Side-chain replacements in a minibinder against a KTSC domain-containing protein

The target is a KTSC domain-containing protein.

Target sequence: MIVARLKPNELREFLFGKTLNCYDPESRAHIATAHYGQDGVCRMTFSDGTEDTGVFGLTDDIYWTQYKRFRSGTLNKFYLESVAPQIAQAFHTDGRRAFLQTPLPTLENETLESR

Starting binder sequence: QPLSAVEELRAAIARLSDADVDEIIASMRANGKSAHHIARFERIARRHRRRSSSSSSSSSRRRRRRRIQDAQLALHGYILFDDGEDEEERRRRQ

In silico complex, binder last:
């Protein structure tokens, strides 16, 4: 089991120019799809169709987002750990798990049933 | 001082009718939200829904849609930033 926090260059490559699917780490339910533009503009569409736009950036191994309406425009900060190829676990800066992020269309292709 | 995710959710729910809350619950089920999150939303809505008594009017369709969207965004914030501690669990430990 290899869990490694993404370094600044890895974090940049994982986010910039990418469209990522976000999943609940326990239930694996889809939460949202986020697009992180090369220009630092982001857009998020939740599974229920609600949308928001904002800005994002990196500071060392932390990425932050600030959306127009989500969390009243509060700055949201996360770090990522790689948990499988193309799958990262996002953590709040206090260490609590937040969500899984991946460019893959589903998580089911990454999980083997043990039956 | 910015509101916590749960305070934002409570404030958004306080502006909703019972029908609006039911619509959000139906949306959570349709989008595969866990039973745990649905139950927590229902508990919060039950407590704060009792304080909401307004009936919607047909002339306010755009405002109703916006209130539902605000509540859905607040719900997403609550799910993502929740402390994970149930108020009753906290009381039992104290």
């Amino acid at each position: 089991m290899i869990v490694a926090r993404l370094k600044p260059n890895e974090l940049r490559e994982f986010l910039f120019g990418k469209t990522l699917n976000c999943y609940d780490p326990e239930s694996r339910a889809h939460i949202a799809t986020a697009h992180y533009g090369q220009d630092g503009v982001c857009r998020m569409t939740f599974s229920d169709g609600t949308e928001d736009t904002g800005v994002f950036g990196l500071t060392d191994d932390i990425y932050w987002t600030q959306y127009k309406r989500f969390r009243s425009g509060t700055l949201n900060k996360f770090y990522l750990e790689s948990v499988a190829p193309q799958i990262a676990q996002a953590f709040h800066t206090d260490g609590r798990r937040a969500f899984l992020q991946t460019p893959l269309p589903t998580l089911e292709n990454e999980t083997l049933e043990s039956r | 001082q910015p509101l916590s995710a749960v305070e934002e959710l409570r404030a958004a729910i306080a502006r909703l009718s019972d029908a609006d809350v039911d619509e959000i619950i139906a949306s959570m089920r349709a989008n595969g939200k866990s039973a745990h999150h649905i139950a927590r939303f229902e508990r919060i809505a039950r407590r704060h829904r009792r304080r909401s008594s307004s009936s919607s009017s047909s002339s306010s369709r755009r405002r109703r849609r916006r209130r539902i969207q605000d509540a859905q965004l607040a719900l997403h914030g609550y799910i993502l930033f929740d402390d994970g501690e149930d108020e009753e669990e906290r009381r039992r430990r104290q």

All structures and binding effects described here are computed predictions that only experiments could confirm.

If the binder takes glutamate in place of Leu3 and leucine in place of Lys33, binding is predicted to go down. Position 3 loses its backbone hydrogen bond to target Arg71, and position 33 no longer grazes target His30 and Ile31. Binder Ala5 also stops packing against Arg71 and binder Glu8 loses its salt bridge to it, suggesting a loosened N-terminal attachment. The starting design is kept.

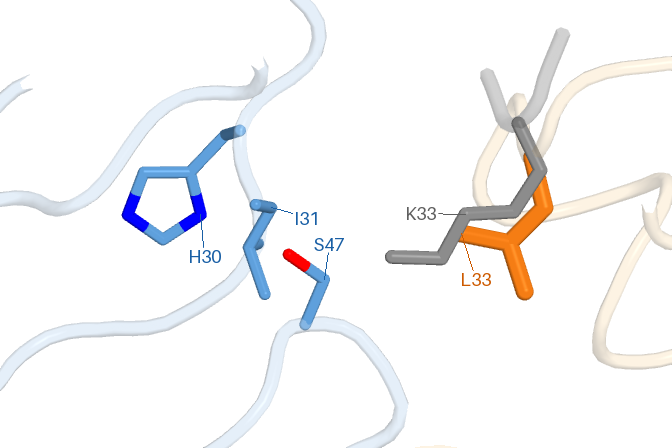
Leucine in place of Lys33 near target His30, Ile31 and Ser47, with the old side chain gray, the new one orange and target residues blue. Throughout, dashed lines are the polar contacts of just the one model drawn; the discussion ignores those that don't recur across predictions.

Owing to leucine in place of Asn31, phenylalanine in place of Leu73, asparagine in place of His76 and methionine in place of Leu80, the modelled complex strengthens. Leu31 keeps the old contacts, while the other replacements, all in the fourth helix, make new ones. Phe73 spreads over target Thr50, Glu51, Arg69 and Phe70, and binder Asn76 hydrogen bonds to target Thr50 as well as Asp48. Flexible Met80 fits among hydrophobic target Cys22, Ile31, Met44, Phe46 and Phe99. No replacement can be credited alone, and all four carry forward.

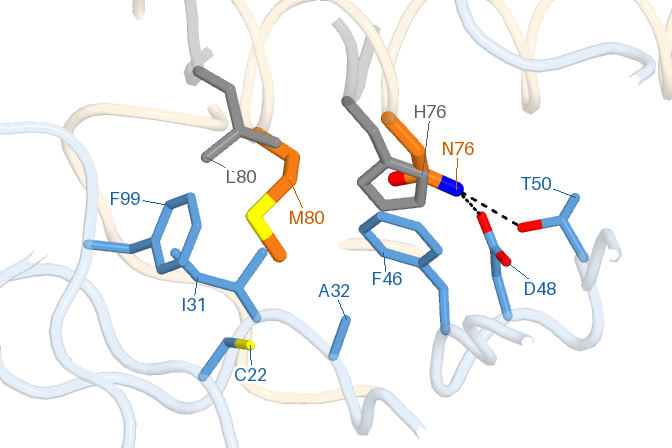
Methionine in place of Leu80 and asparagine in place of His76, with target Cys22, Phe46, Asp48 and Thr50.

With serine in place of Asp70 and arginine in place of Met80, predicted affinity decreases sharply from that of the best design so far. No reliable bound structure emerges. Plausible causes are the removal of Asp70's salt bridge to target Arg69 and a charge entering the hydrophobic site that held Met80.

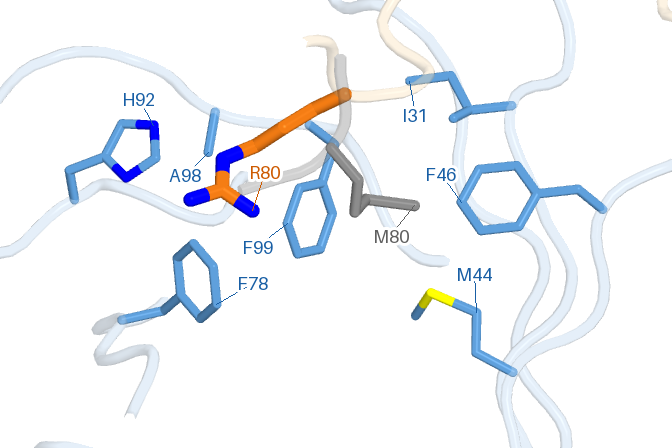
Arginine in place of Met80, overlaid on the earlier pose, with target Ile31, Met44, Phe46 and Phe99.

The complex with the binder bearing proline in place of Leu31 and glutamate in place of Gly77 is predicted to be far looser. Proline, which may distort the second helix, loses the packing against target Ser47 and Asp48. Glu77 reaches target Phe70 and Arg71, but binder Leu3, Ala5 and Glu8 all lose contacts with that arginine, perhaps through crowding.

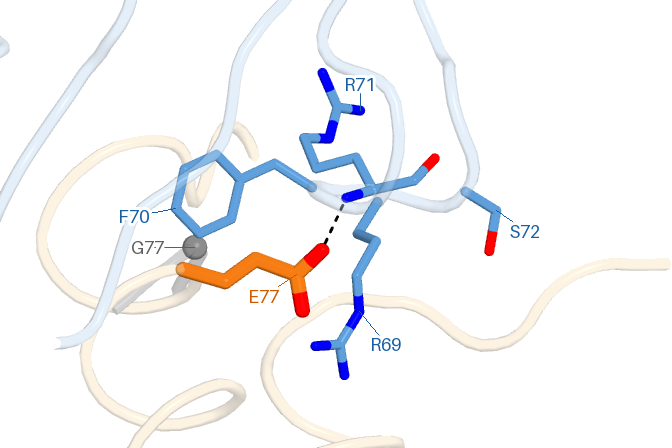
Glutamate in place of Gly77, with target Arg69, Phe70, Arg71 and Ser72.

If isoleucine is put in place of Gly77 and alanine in place of Asp82, computed binding goes down steeply. Position 82 only brushes target His92 before and after. Ile77 gains packing against target Phe46 and Phe70, while binder Leu3 and Glu8 lose their polar links to the target's Arg71–Ser72 segment. Both side chains tried at position 77 thus accompany N-terminal losses, suggesting that glycine leaves needed room.

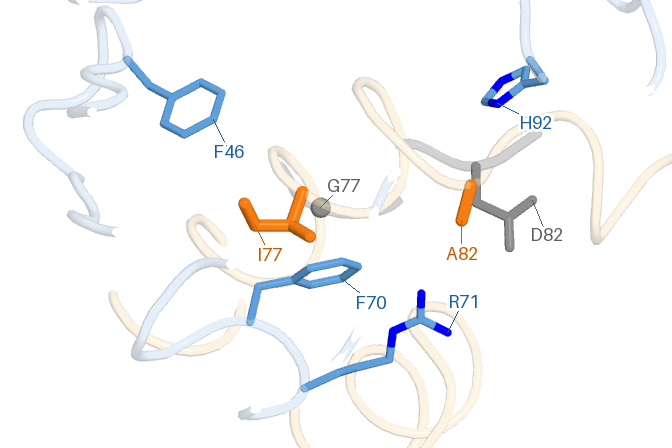
Isoleucine in place of Gly77 and alanine in place of Asp82, with target Phe46, Phe70, Arg71 and His92.

Owing to alanine in place of Ser34 and arginine in place of Ser52, the complex is predicted to strengthen. Loop residue Ser34 only skims target Ser27 and Ala29, whereas alanine rests against target Asp24. Position 52 has no stable target contact either way, though arginine might favor the third helix. Their contributions are not separated, and this mutant becomes the best design so far.

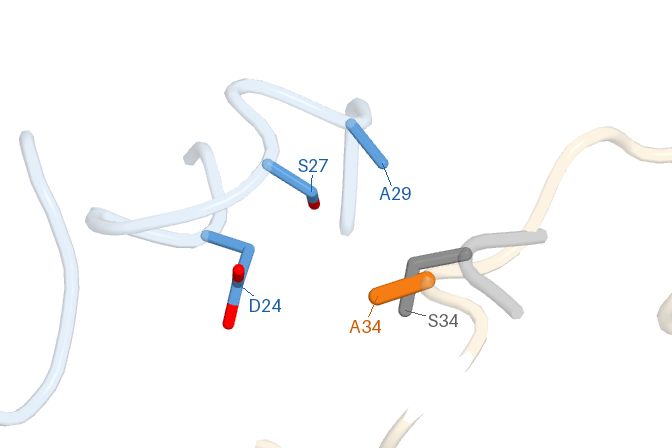
Alanine in place of Ser34, with target Asp24, Ser27 and Ala29.

With asparagine in place of Leu31, leucine in place of Phe73 and tyrosine in place of binder Asn76, affinity is expected to decrease greatly. Asn31 scarcely reaches target Ser47 and Asp48, and the smaller Leu73 gains target Phe46 but loses Glu51 and Phe70. Tyr76 packs against the target without the hydrogen bonds to its Asp48 and Thr50, so added bulk may be a poor substitute for those bonds.

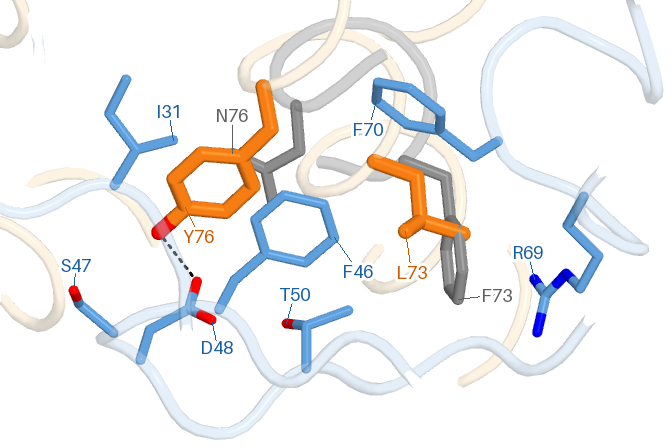
Leucine in place of Phe73 and tyrosine in place of Asn76, with target Phe46, Asp48, Thr50 and Phe70.

The complex formed with glutamine in place of Lys33, glutamate in place of His36 and histidine in place of binder Asn76 is modelled as looser than with the best design so far. Position 33 loses hydrogen bonds to target Ile31 and Ser47. Position 36 leaves target Asp24, plausibly because like charges repel. His76 retains the hydrogen bond to target Asp48 but not the one to Thr50.

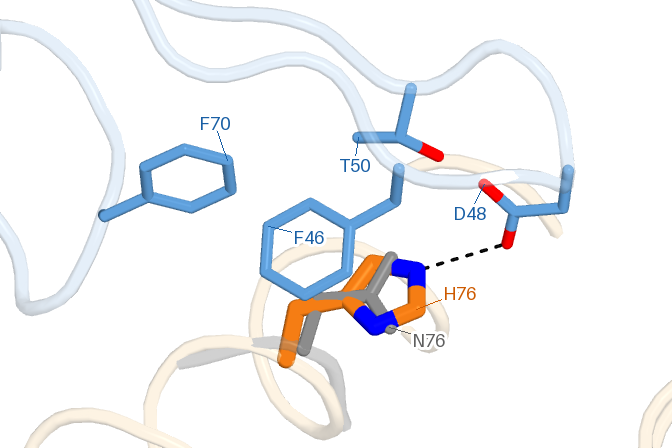
Histidine in place of Asn76, with target Phe46, Asp48, Thr50 and Phe70.

If the binder takes valine in place of Ile24 and arginine in place of Gln69, predicted binding stays about flat. Binder position 24 has no lasting target contact, and position 69 only grazes target Arg69 with either side chain. Their peripheral locations may explain the tolerance, and neither replacement is kept.

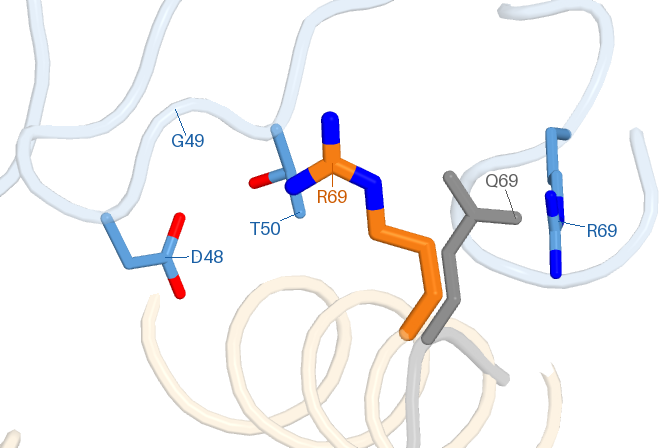
Arginine in place of Gln69, with target Asp48, Gly49, Thr50 and Arg69.

Owing to isoleucine in place of Ala5 and valine in place of Ile79, the computed complex weakens. The new residues still pack against target Arg71 and Ile31, respectively. However, binder Leu3 and Glu8 lose their hold on Arg71, suggesting that the branched Ile5 may disturb its neighbors.

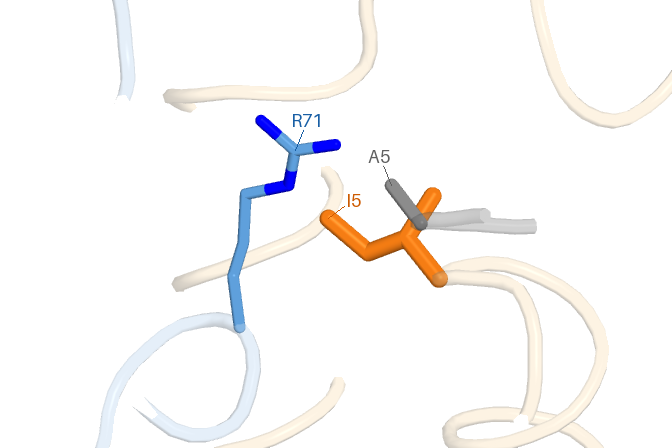
Isoleucine in place of Ala5, with target Arg71.

With phenylalanine in place of Leu3 and glutamate in place of Phe81, affinity is predicted to fall a long way. The Phe81 ring lies among target Met44, Tyr67, Phe70, Arg71, Asn76 and Phe78. Glutamate gives up most of this packing, and its salt bridges to target Arg71 and Arg96 apparently do not compensate. Binder positions 3, 5 and 8 also lose their Arg71 contacts.

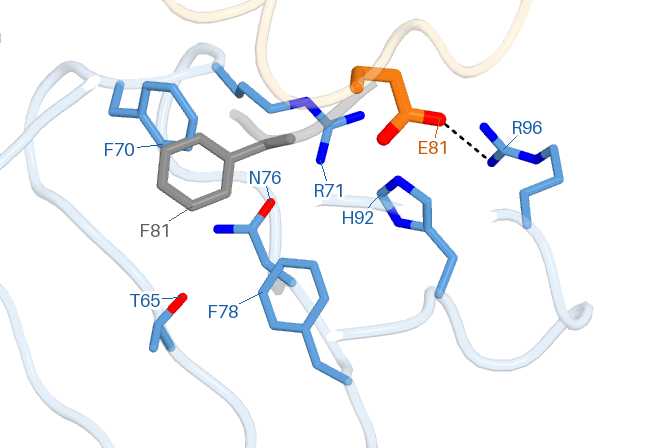
Glutamate in place of Phe81, with target Phe70, Arg71, Phe78 and Arg96.

The complex with leucine in place of Glu8, asparagine in place of Gly32, tryptophan in place of Phe81 and asparagine in place of Asp83 is expected to be much looser. This mutant cannot be placed on the target with confidence. It removes two acids that form salt bridges with target Arg71, and tryptophan may be too large for the Phe81 site, but the cause remains uncertain.

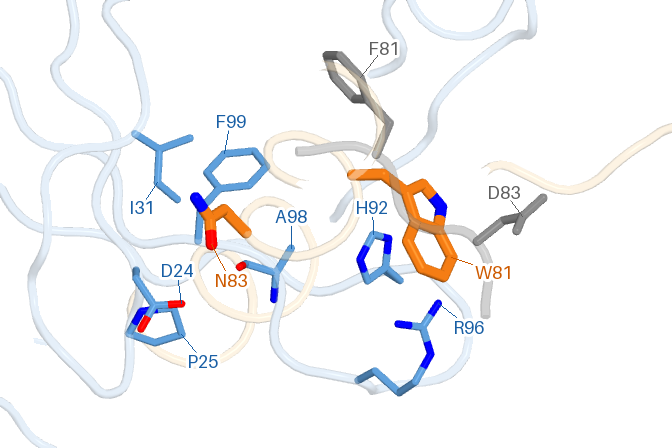
Tryptophan in place of Phe81 and asparagine in place of Asp83, overlaid on the earlier pose, with target His92, Arg96 and Phe99.

If the binder carries glutamine in place of Ser27, serine in place of Ala34, leucine in place of Gln72 and leucine in place of Met80, modelled binding drops heavily. Contacts at binder positions 27 and 72 remain minimal or absent. Binder Ser34 and His36 no longer hold target Asp24, Leu80 misses target Cys22, and Phe81 loses target Met44. The returns to starting residues at 34 and 80 are therefore the likelier causes.

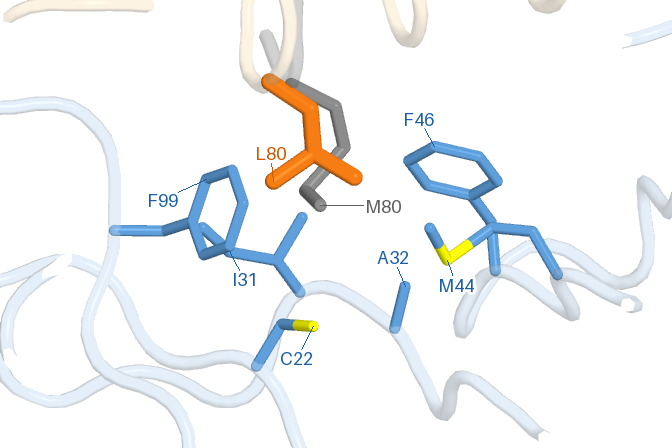
Leucine in place of Met80, with target Cys22, Ile31, Met44, Phe46 and Phe99.

Owing to glutamate in place of Lys33, phenylalanine in place of Ala34, leucine in place of Met80 and glutamate in place of Asp82, the predicted complex weakens greatly. No dependable arrangement is found, so the new contacts are unknown. A ring may not fit where Ala34 meets target Asp24, and leucine may again fill the Met80 site less fully.

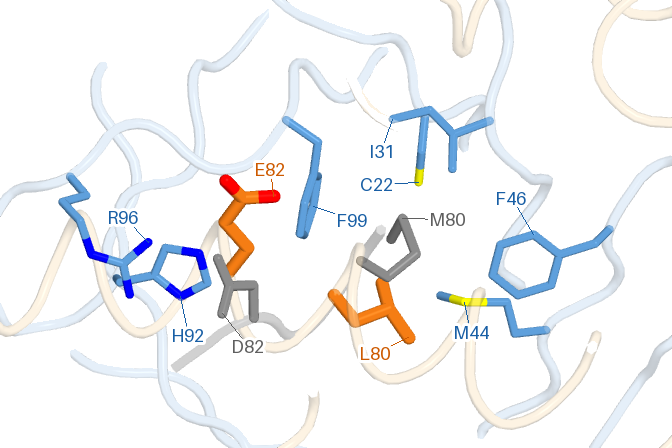
Leucine in place of Met80 and glutamate in place of Asp82, overlaid on the earlier pose, with target Cys22, Met44, His92 and Arg96.

With histidine in place of Glu8 and tryptophan in place of both Gln69 and Asp83, computed affinity decreases. His8 still hydrogen bonds to target Ser72, and Trp83 keeps the backbone bond to target Arg96, but both positions lose their salt bridges to target Arg71. New packing of Trp69 against target Gly49 and Thr50 seems insufficient to offset the losses.

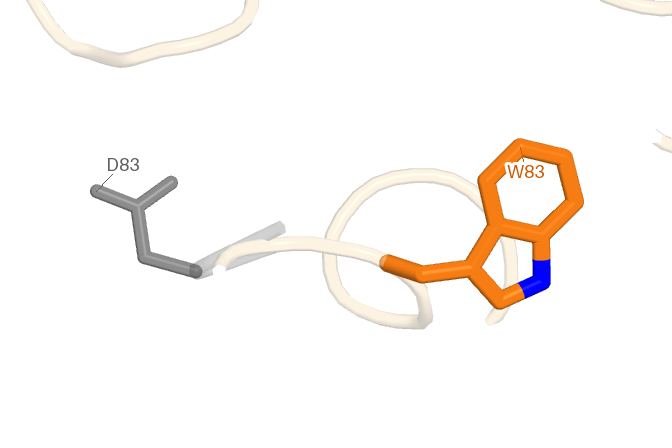
Tryptophan in place of Asp83, with the old binder overlaid on the new pose and no target residue near enough to draw.

The complex with glutamine in place of Leu3, arginine in place of Phe73 and methionine in place of binder Asn76 is predicted to be far looser than with the best design so far. Gln3 loses the backbone bond to target Arg71. Arg73 bonds to the backbone of target Glu51 but brings a positive charge close to target Arg69, probably causing repulsion. Met76 keeps target Phe46 while losing the hydrogen bonds to Asp48 and Thr50.

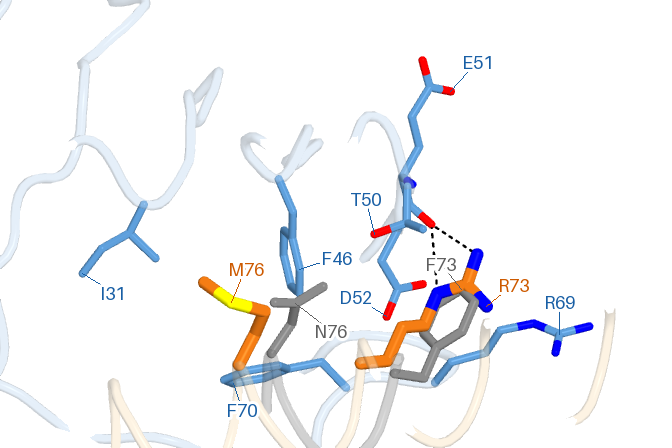
Arginine in place of Phe73 and methionine in place of Asn76, with target Phe46, Thr50, Glu51 and Arg69.

If the binder takes threonine in place of Lys33, arginine in place of His36 and glutamine in place of Asp83, binding is predicted to go up. Where His36 hydrogen bonds to target Asp24, the longer, positively charged Arg36 forms salt bridges with both Asp24 and Glu26. Gln83 exchanges a salt bridge with target Arg71 for a hydrogen bond to the backbone of target Leu75, and Thr33 makes no stable contact. Charge pairing may outweigh the losses, though no mutant isolates it. All three replacements are kept.

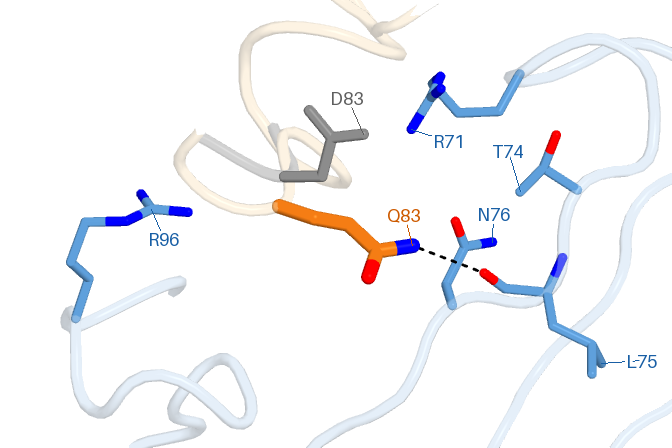
Glutamine in place of Asp83, with target Arg71, Leu75 and Arg96.

This mutant is the best design overall and is predicted to bind far better than the start. It differs by Leu31, Thr33, Ala34, Arg36, Arg52, Phe73, Asn76, Met80 and Gln83.

Final binder sequence: QPLSAVEELRAAIARLSDADVDEIIASMRALGTAARHIARFERIARRHRRRRSSSSSSSSRRRRRRRIQDAQFALNGYIMFDQGEDEEERRRRQ

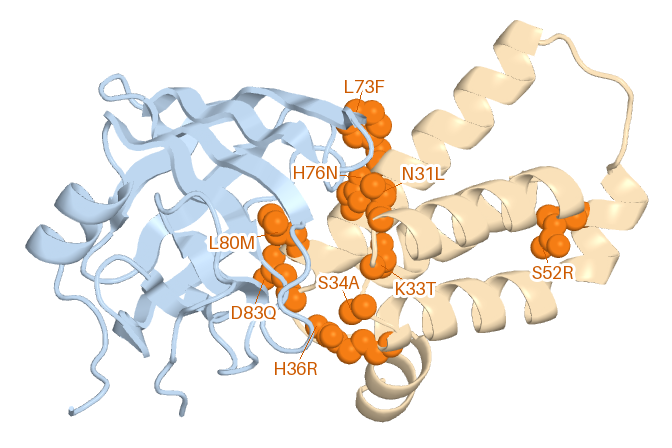
The final complex, with the target pale blue, the binder pale orange and side chains that differ from the start as orange spheres.

Because replacements come in groups, the preferences of single positions are inferences. The predictions favor an interface centered on the binder's fourth helix, with flexible, hydrophobic methionine at 80, phenylalanine at 73 and 81, and a short amide at 76 that bonds to target Asp48 and Thr50. On one flank they favor leucine at 31, a small alanine at 34 and a positive side chain at 36 facing target Asp24 and Glu26. On the other they favor binder Leu3, Ala5 and an acidic Glu8 around target Arg71, with the backbone at 82 and 83 bonding to target Arg96. They disfavor charge at binder positions 73, 80 and 81, larger residues at 5, 76 and 77, an acid at 36 and proline at 31.